# Shaping a nanobody against ribosomal protein uL29

An arginine, with its long stalk and charged tip, stands among leucines and a valine on a helix of our target, the large ribosomal subunit protein uL29 from Sulfolobaceae. What should a nanobody offer a surface that mixes charge and grease so closely?

The target's sequence: MPLEVDELRKMDLKQLKERLNELEMQLLKLRVESRMGTLKNTASIKNTRKDIARILTVIGEKSKKEAKK

The starting nanobody: QVQLQESGGGLVQAGGSLRLSCTTSGRTFSIIPISWFRQAPGEEREFVGAITWRFGSTYYADSVKGRFTISRDNAKNTFYLQMNSLKTEDTAVYYCAAFAPSLGDDGEDDYDYWGQGTQVTVSS

This is the structural model for those sequences.
């Protein structure tokens, strides 16, 4: 199930980075399962990648707005 | 592309400790996710543990949890597998693998790189 960008925009950078860490660990586990031949749902890798991309987009937006010159 | 080289394997007595190294080369990036696998003769390849590339979070197979620790030294482009309380069933060729980030522009997302392996033999 894809993450909603509007929900992500409600999160602060700390929360977003924690969620990103969880998803990157999830992706790593899925890739390991794939290499071991135990992955049942191959779409989960693609879906997890998409969620990571969404979070990175929101992190980039918030970092720009919170950055000082 | 990434090249991986394992080292540190050898013969060790049961109950002993050994530290494996995985040195990355061919790229200057220090944030490469590394997974450790092992394969005993006549067995299928078994996942051992992994470290994420961005945050350095670790994940271990149940068979090694509490005994093995993965760490990294970004300045040396090196990842470590510290193996404590070794058992004879830990005997295997140990491989490091890199799953390159998939944040590229297209479908060329998955670069799987494997080292040549290093033999670990645990004697009783």
């Amino acid at each position: 199930m894809p993450l909603e960008v509007d929900e992500l925009r409600k999160m602060d950078l700390k929360q977003l980075k924690e969620r990103l860490n969880e998803l990157e660990m999830q992706l790593l586990k899925l890739r390991v399962e794939s290499r071991m031949g135990t992955l049942k749902n191959t779409a989960s890798i693609k879906n997890t990648r998409k969620d990571i991309a969404r979070i990175l987009t929101v992190i980039g937006e918030k970092s720009k707005k919170e950055a000082k010159k | 592309q990434v090249q991986l080289q394992e080292s540190g394997g050898g013969l060790v007595q049961a109950g002993g400790s050994l530290r494996l190294s995985c040195t990355t080369s061919g790229r200057t990036f220090s944030i490469i996710p590394i997974s450790w696998f092992r394969q005993a003769p006549g067995e299928e390849r078994e996942f051992v543990g992994a470290i994420t590339w961005r945050f350095g979070s670790t994940y271990y197979a149940d068979s090694v949890k509490g005994r093995f620790t993965i760490s990294r030294d970004n300045a040396k482009n090196t990842f470590y597998l510290q193996m404590n309380s070794l058992k004879t069933e830990d005997t295997a060729v140990y491989y490091c693998a890199a799953f390159a980030p998939s944040l590229g522009d297209d479908g060329e997302d998955d670069y799987d790189y494997w080292g040549q392996g290093t033999q670990v033999t645990v004697s009783s």

All structures here are computer models of the two proteins together, and all outcomes are predictions drawn from them, not measurements. Numbering runs sequentially along each chain and follows no antibody scheme. Mutations are always in the binder, whose binding loops are CDR1, CDR2 and CDR3. Each variant is built on the best design so far and compared with it.

## Ile32→Leu/Pro101→Ile

Neither Ile32 in CDR1 nor Pro101 in CDR3 keeps in steady touch with the target. What happens when other hydrophobic residues take their places?

Predicted affinity hardly moves, and the starting design stays. Leu32 finds no partner, while Ile101 reaches the target's Leu27 and Arg49. A new contact does not automatically make a better design.

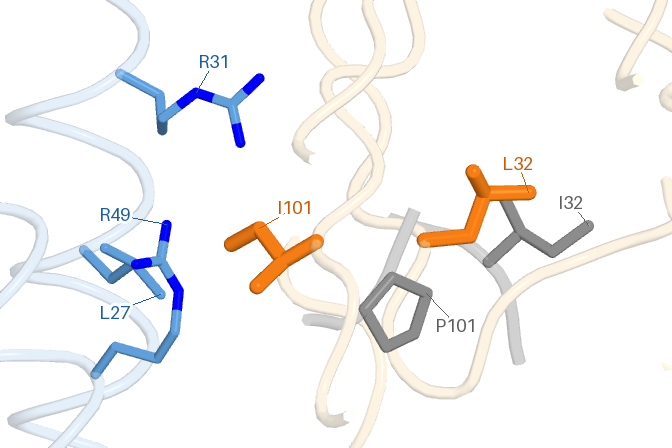
Ile32→Leu/Pro101→Ile, with old side chains gray, new ones orange, and target Leu27, Arg31 and Arg49 blue. In every panel, a dashed line is a polar contact in that particular model; the text goes by what most predictions agree on, which may be fewer bonds.

## Thr52→Ile/Thr58→Val

In CDR2, Thr52 rests against the target's Met25, and Thr58 grazes it. Would that methionine prefer neighbors without hydroxyl groups?

The pair is predicted to destabilize the complex and is dropped. The nanobody can no longer be placed with confidence. Extra bulk at position 52 or the loss of either hydroxyl could be responsible.

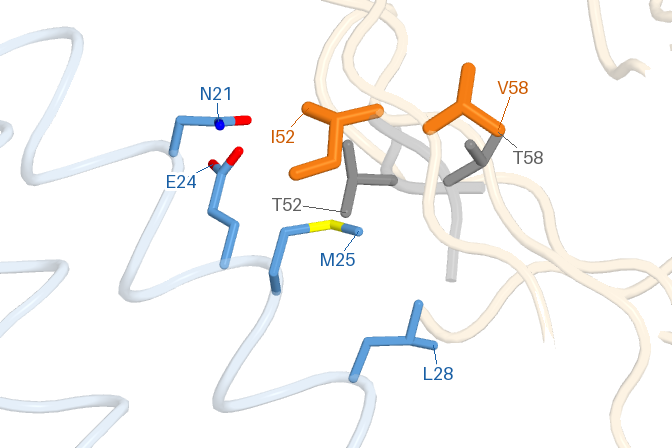
Thr52→Ile/Thr58→Val beside target Asn21, Glu24, Met25 and Leu28.

## Phe55→Ser

Phe55 in CDR2 lies across the target's Lys17, Leu20 and Asn21. How does a small, polar serine fare there?

The modelled interaction gets weaker, so phenylalanine stays. No reliable binding arrangement emerges. The ring probably shields the leucine and the lysine's hydrocarbon stalk from water, a job for which serine is too short.

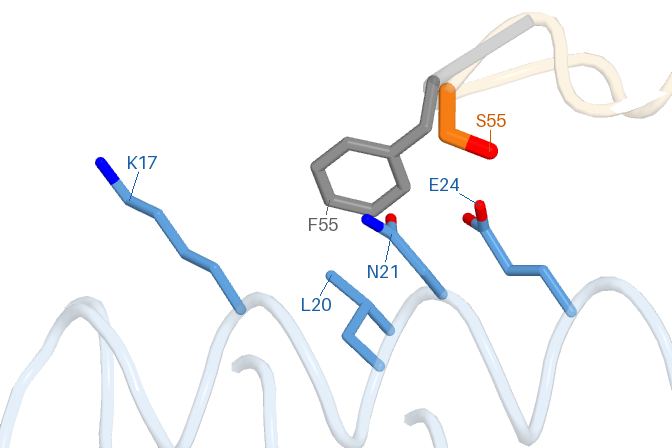
Phe55→Ser with target Lys17, Leu20, Asn21 and Glu24.

## Ile32→Leu

Ile32 has no lasting contact with the target. Does moving its branch point matter when nothing else changes?

The predicted effect is neutral, and the mutation is not kept. Leu32 also makes no steady contact, which likely explains why the isomers are interchangeable in this design.

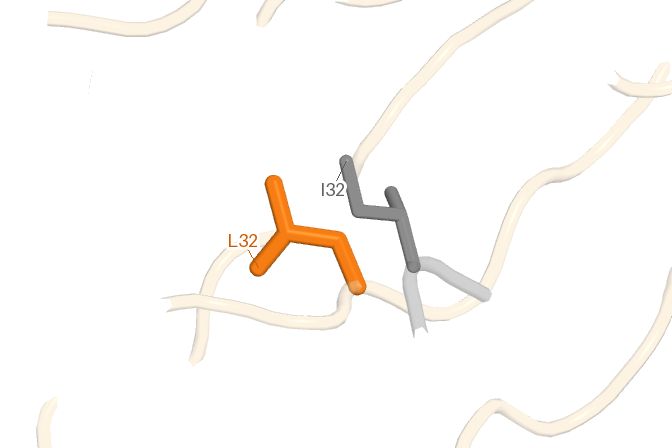
Ile32→Leu, with no target residue near enough to draw.

## Thr52→Asn/Phe55→His

Thr52 meets the target's Met25, and Phe55 covers its Lys17, Leu20 and Asn21. Can an amide and a more polar ring do the same work?

The result is a predicted loss, and both are discarded. The model settles on no dependable placement. Histidine may cover the leucine less well than phenylalanine does, though the asparagine could share the blame.

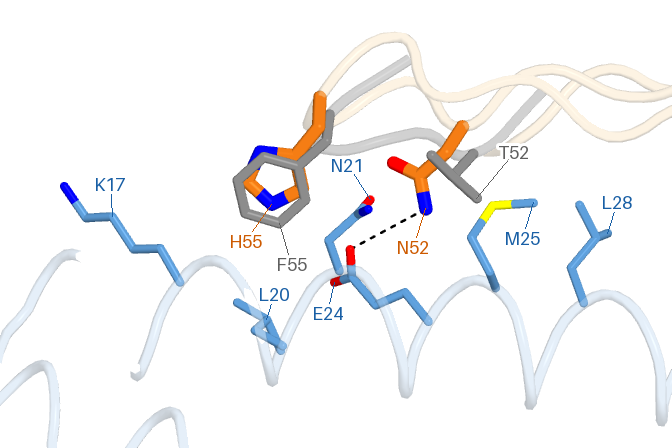
Thr52→Asn/Phe55→His near target Lys17, Leu20, Asn21 and Met25.

## Tyr111→Lys

Tyr111 in CDR3 has no regular partner on the target. What does a positive charge do in its place?

Predicted affinity is about the same, and tyrosine remains. Lys111 only brushes the target's Arg31, perhaps leaving its flexible tip free to avoid the like charge.

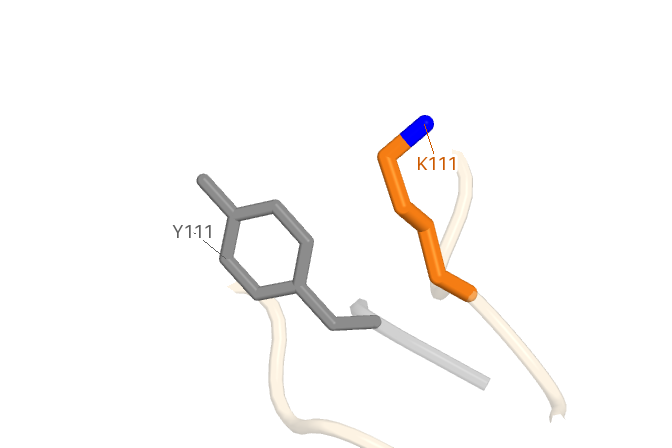
Tyr111→Lys, with no target residue within drawing distance.

## Gly107→Pro

Gly107, also in CDR3, makes no consistent contact. How does the complex respond when rigid proline replaces this flexible residue?

There is no clear predicted gain or loss, so glycine stays. Pro107 leans on the target's Ile45, but that contact may be too modest to matter.

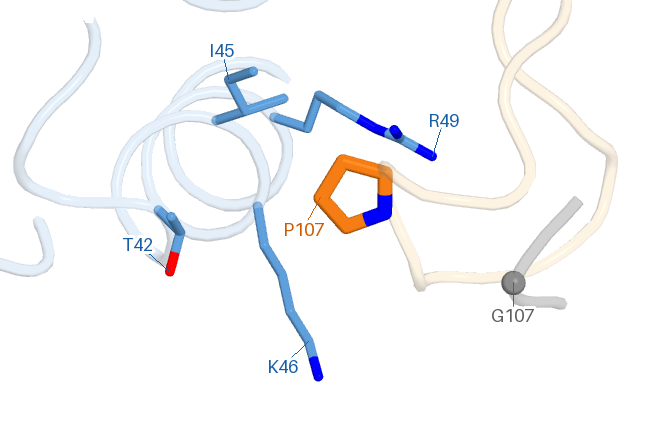
Gly107→Pro near target Thr42, Ile45, Lys46 and Arg49, with the old binder laid onto the new pose.

## Ser57→Asp

Ser57 in CDR2 forms a hydrogen bond with the target's Asn21. Is aspartate a suitable partner for the same amide?

Predicted affinity decreases, and serine is retained. The variant's position on the target is uncertain. A hydroxyl can both donate and accept hydrogen bonds, whereas a carboxylate only accepts them and is costly to bury, so either difference might explain the result.

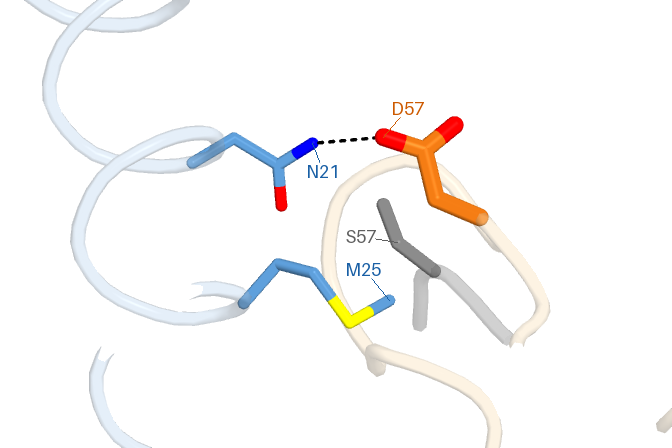
Ser57→Asp beside target Asn21 and Met25.

## Thr52→Arg/Arg54→Gln

Thr52 touches the target's Met25, while Arg54 lies along its Leu20 and forms a salt bridge with its Glu24. What if CDR2 carries its arginine at 52 instead?

The predicted effect is strongly negative, and the pair is rejected. No trustworthy geometry remains to inspect. Glutamine cannot form the salt bridge, and arginine may crowd position 52, but these costs cannot be separated here.

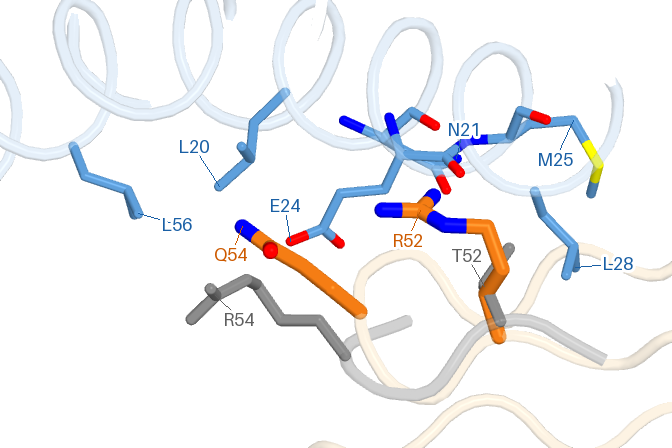
Thr52→Arg/Arg54→Gln laid onto the earlier design's pose, near target Leu20, Glu24, Met25 and Leu28.

## Ser35→Asp/Asp110→Gly

Ser35 in CDR1 skims the target's Leu28 and Val32, and Asp110 in CDR3 pairs with its Arg31. What follows from adding an acid at one position and removing it at the other?

The modelled interaction weakens, leaving the starting design in place. The binding geometry becomes doubtful. A charge beside hydrophobic residues is one plausible cause, and the missing salt bridge is another.

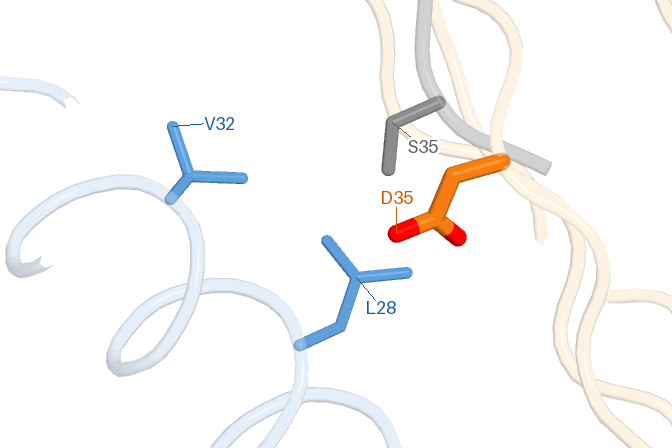
Ser35→Asp with target Leu28 and Val32.

## Tyr59→Thr

Tyr59 in CDR2 sits against the target's Met25 and Lys29. How much depends on its ring?

Apparently little: predicted affinity holds level, and the mutation is not adopted. Thr59 reaches the same residues, suggesting that a smaller side chain can serve here.

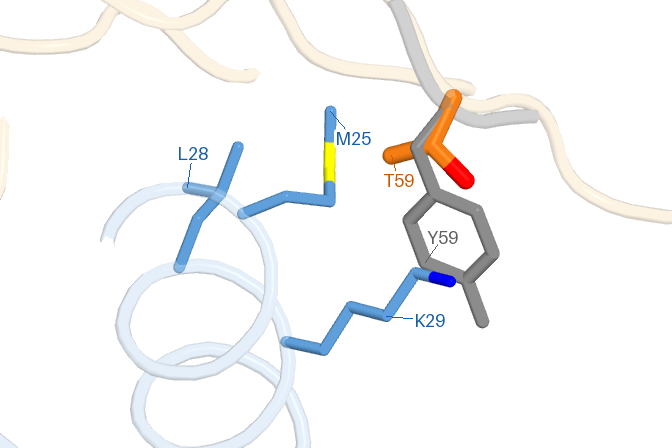
Tyr59→Thr beside target Met25, Leu28 and Lys29.

## Ile32→Leu/Pro33→Ala

Ile32 and Pro33 are CDR1 neighbors, both without a steady hold on the target. What happens when they change together?

This variant is predicted to stabilize the complex and becomes the best design so far. Leu32 now meets the target's Glu24 and Leu27, and Ala33 its Leu28. The binder's Phe99 also reaches Leu27, while its Phe37 leaves target Val32 and Met36, and its Thr52 eases off Met25.

Since Leu32 alone made no difference, the alanine matters, either by itself or with the leucine. Removing proline may let the loop settle onto the hydrophobic face of the helix.

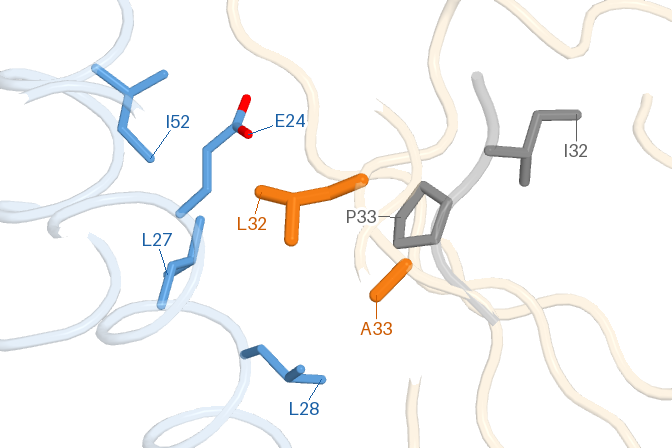
Ile32→Leu/Pro33→Ala near target Glu24, Leu27, Leu28 and Ile52, with the old binder laid onto the new pose.

## Phe55→Met/Phe99→Asp

Phe55 covers the target's Lys17, Leu20 and Asn21, and Phe99 in CDR3 contacts its Leu27 and Arg31. Can a flexible chain and an acid stand in for these rings?

The predicted loss is large, so both rings stay. Asp99 gains a salt bridge to Arg31 but gives up Leu27, and Met55 keeps only Asn21. The binder's Leu32 and Ala33 lose their contacts too. The charge pair seemingly cannot repay so much lost hydrophobic contact, though neither mutation can be blamed alone.

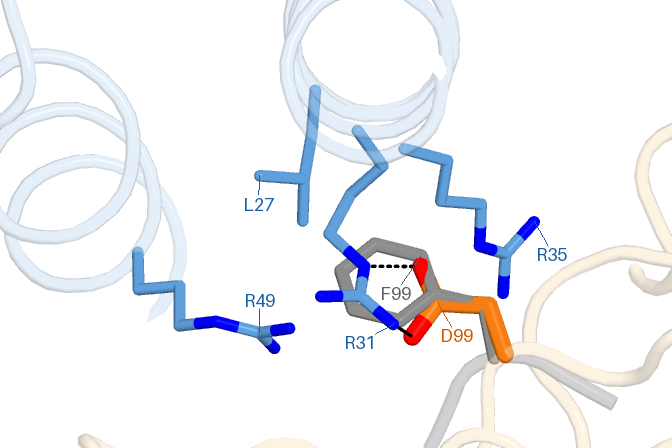
Phe99→Asp with target Leu27, Arg31, Arg35 and Arg49.

## Asp110→Gln

In the best design so far, Asp110 lies against the target's Arg31 and forms a salt bridge with its Arg49. How does a longer, neutral side chain compare?

Predicted affinity increases, and Gln110 is carried forward. It has no steady contact itself, so its own interactions do not explain the gain. Elsewhere, the binder's Leu32, Phe47 and Ser57 pick up target Leu28, Met36 and Met25 respectively, while Phe99 loses Leu27. The nanobody may be seating itself a little differently.

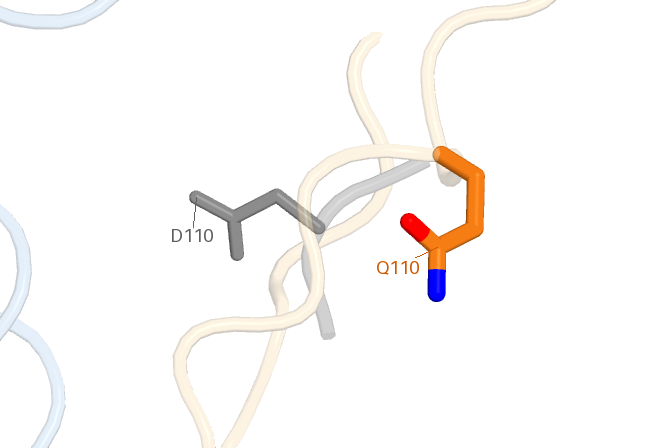
Asp110→Gln, with the old binder laid onto the new pose and no target residue close enough to show.

## Pro101→Ile

Pro101 now makes glancing contact with the target's Arg31. What does isoleucine do in this setting?

The modelled interaction gets stronger, and Ile101 joins the best design so far. It nestles against the target's Leu27, Arg49 and Ile52, whose hydrocarbon surfaces likely suit a branched side chain. The binder's Asp109 gains a salt bridge to Arg49, and Gln110 hydrogen-bonds to target Ser34 and touches Ile45, although Ser57 loses Met25.

The same mutation was neutral with only Leu32 beside it, so its value seems to depend on Ala33, Gln110 or both.

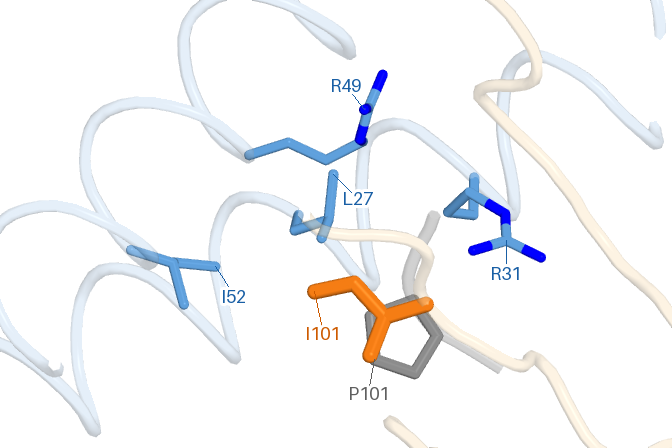
Pro101→Ile among target Leu27, Arg31, Arg49 and Ile52.

## Thr52→Tyr

Thr52 is now only lightly in touch with the target's Met25 and Leu28. What comes of putting a large ring there?

It is predicted to destabilize the complex severely, and threonine stays. The model finds no convincing way to seat the nanobody. Every replacement tried here is larger than threonine and appears in a losing variant, which suggests tight space, though only tyrosine is tested alone.

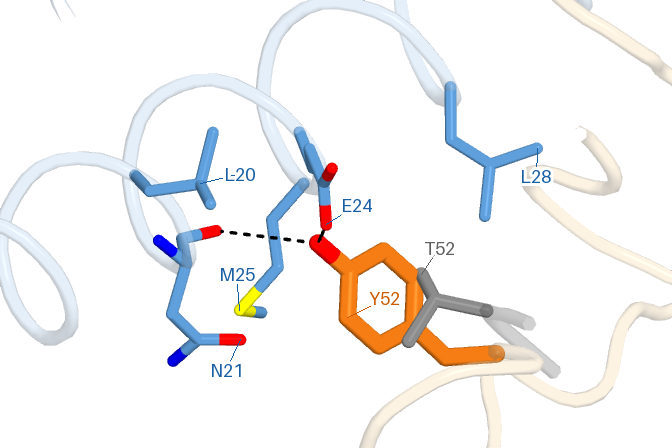
Thr52→Tyr near target Leu20, Asn21, Glu24, Met25 and Leu28.

## Phe55→Tyr/Ala100→Glu

Phe55 still spans the target's Lys17, Leu20 and Asn21, and the backbone of Ala100 hydrogen-bonds to its Arg31. Do an added hydroxyl and an acid shift the balance?

The modelled interaction is essentially unchanged, and neither is kept. Tyr55 holds Leu20 and Asn21, consistent with a benzene ring suiting this spot. Glu100 preserves the backbone bond without adding a salt bridge. Other changes may cancel: the binder's Leu103 reaches target Ile52, for instance, while Asp109 loses its bridge to Arg49.

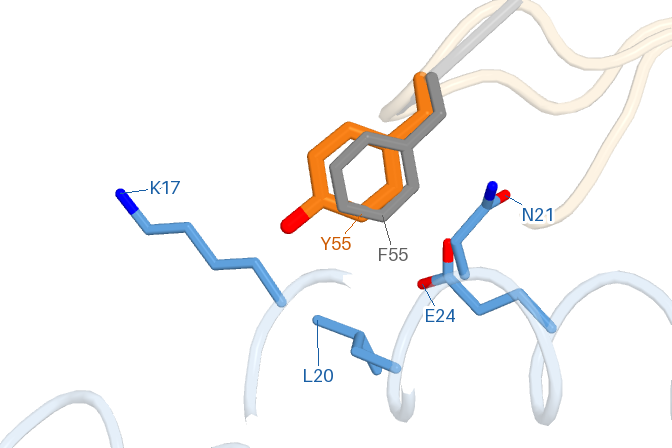
Phe55→Tyr beside target Lys17, Leu20, Asn21 and Glu24.

## Gly104→Leu/Asp112→Ser

In CDR3, the backbone of Gly104 bonds to the target's Arg49, and Asp112 forms salt bridges with its Arg31 and Arg35. What is the effect of replacing both?

Predicted affinity stays about where it was, and the originals remain. Leu104 has no lasting contact, and Ser112 merely grazes Arg31. New contacts from binder Leu103 to target Ala53, and from binder Trp114 to Arg35, may compensate.

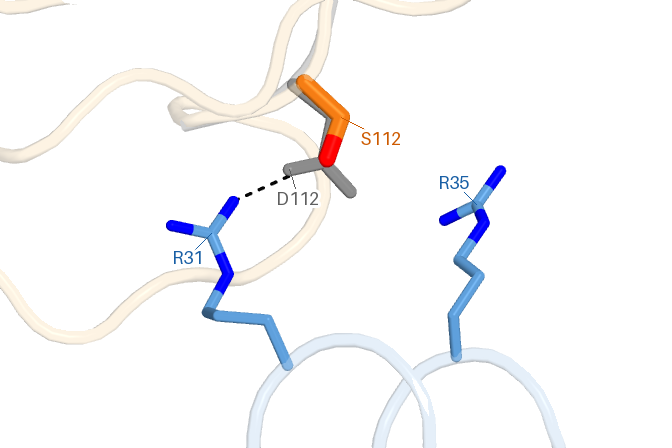
Asp112→Ser with target Arg31 and Arg35.

## Asp109→Tyr/Gln110→Asn

Both residues touch the target's Ile45. Asp109 also pairs with its Arg49, and Gln110 hydrogen-bonds to its Arg31 and Ser34. How do a ring and a shorter amide fare?

The predicted effect is negligible, so the pair is set aside. Tyr109 lies against target Ile45 and Lys46, and Asn110 makes a backbone hydrogen bond with Arg35. One set of contacts appears to replace another of similar worth.

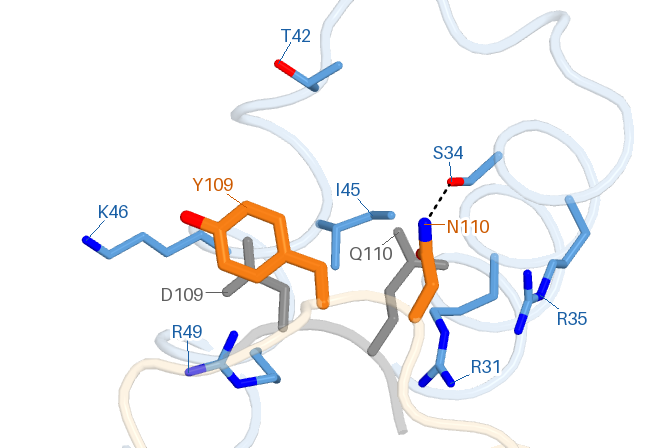
Asp109→Tyr/Gln110→Asn near target Arg31, Ser34, Arg35, Ile45, Lys46 and Arg49.

## Ile32→Leu/Pro33→Ala/Pro101→Ile/Asp110→Gln

The best design overall carries these mutations. It shows a large predicted gain over the start, and its interface is modelled with confidence.

Its sequence: QVQLQESGGGLVQAGGSLRLSCTTSGRTFSILAISWFRQAPGEEREFVGAITWRFGSTYYADSVKGRFTISRDNAKNTFYLQMNSLKTEDTAVYYCAAFAISLGDDGEDQYDYWGQGTQVTVSS

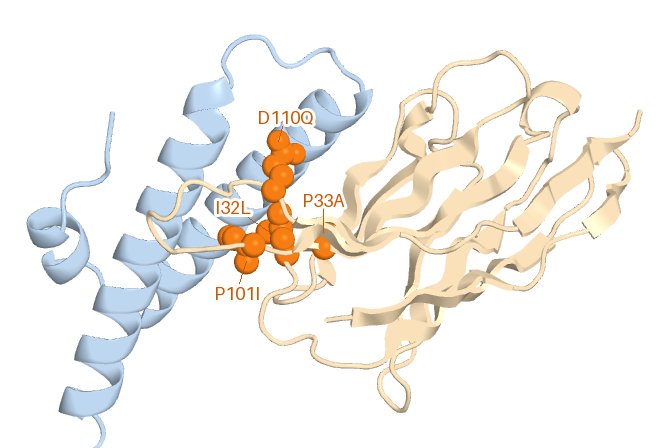
The whole final complex, with the target pale blue, the binder pale orange and the mutated side chains as orange spheres.

So what does this target want? The predictions favor hydrophobic cover for its Leu27, Leu28 and Ile52, supplied by the binder's Leu32, Ala33, Phe99 and Ile101, with framework Phe47 over target Val32 and Met36. Replacing the prolines at 33 and 101 helps, but context matters, so a neutral mutation can deserve another look after the design changes.

In CDR2, they favor phenylalanine or tyrosine at 55 over target Leu20, serine at 57 facing Asn21, and a small threonine at 52. Arg54 opposite target Glu24 looks worth keeping, although it is never changed alone.

Around the target's Arg31, Arg35 and Arg49, CDR3 combines backbone hydrogen bonds with the acids Asp109 and Asp112. Individual salt bridges there appear replaceable, and neutral glutamine is preferred to aspartate at 110. The predictions argue against bulk at binder position 52, a small polar residue at 55 and an acid at 57. Less certainly, they also discourage acids at 35 and 99, beside the target's hydrophobic patch.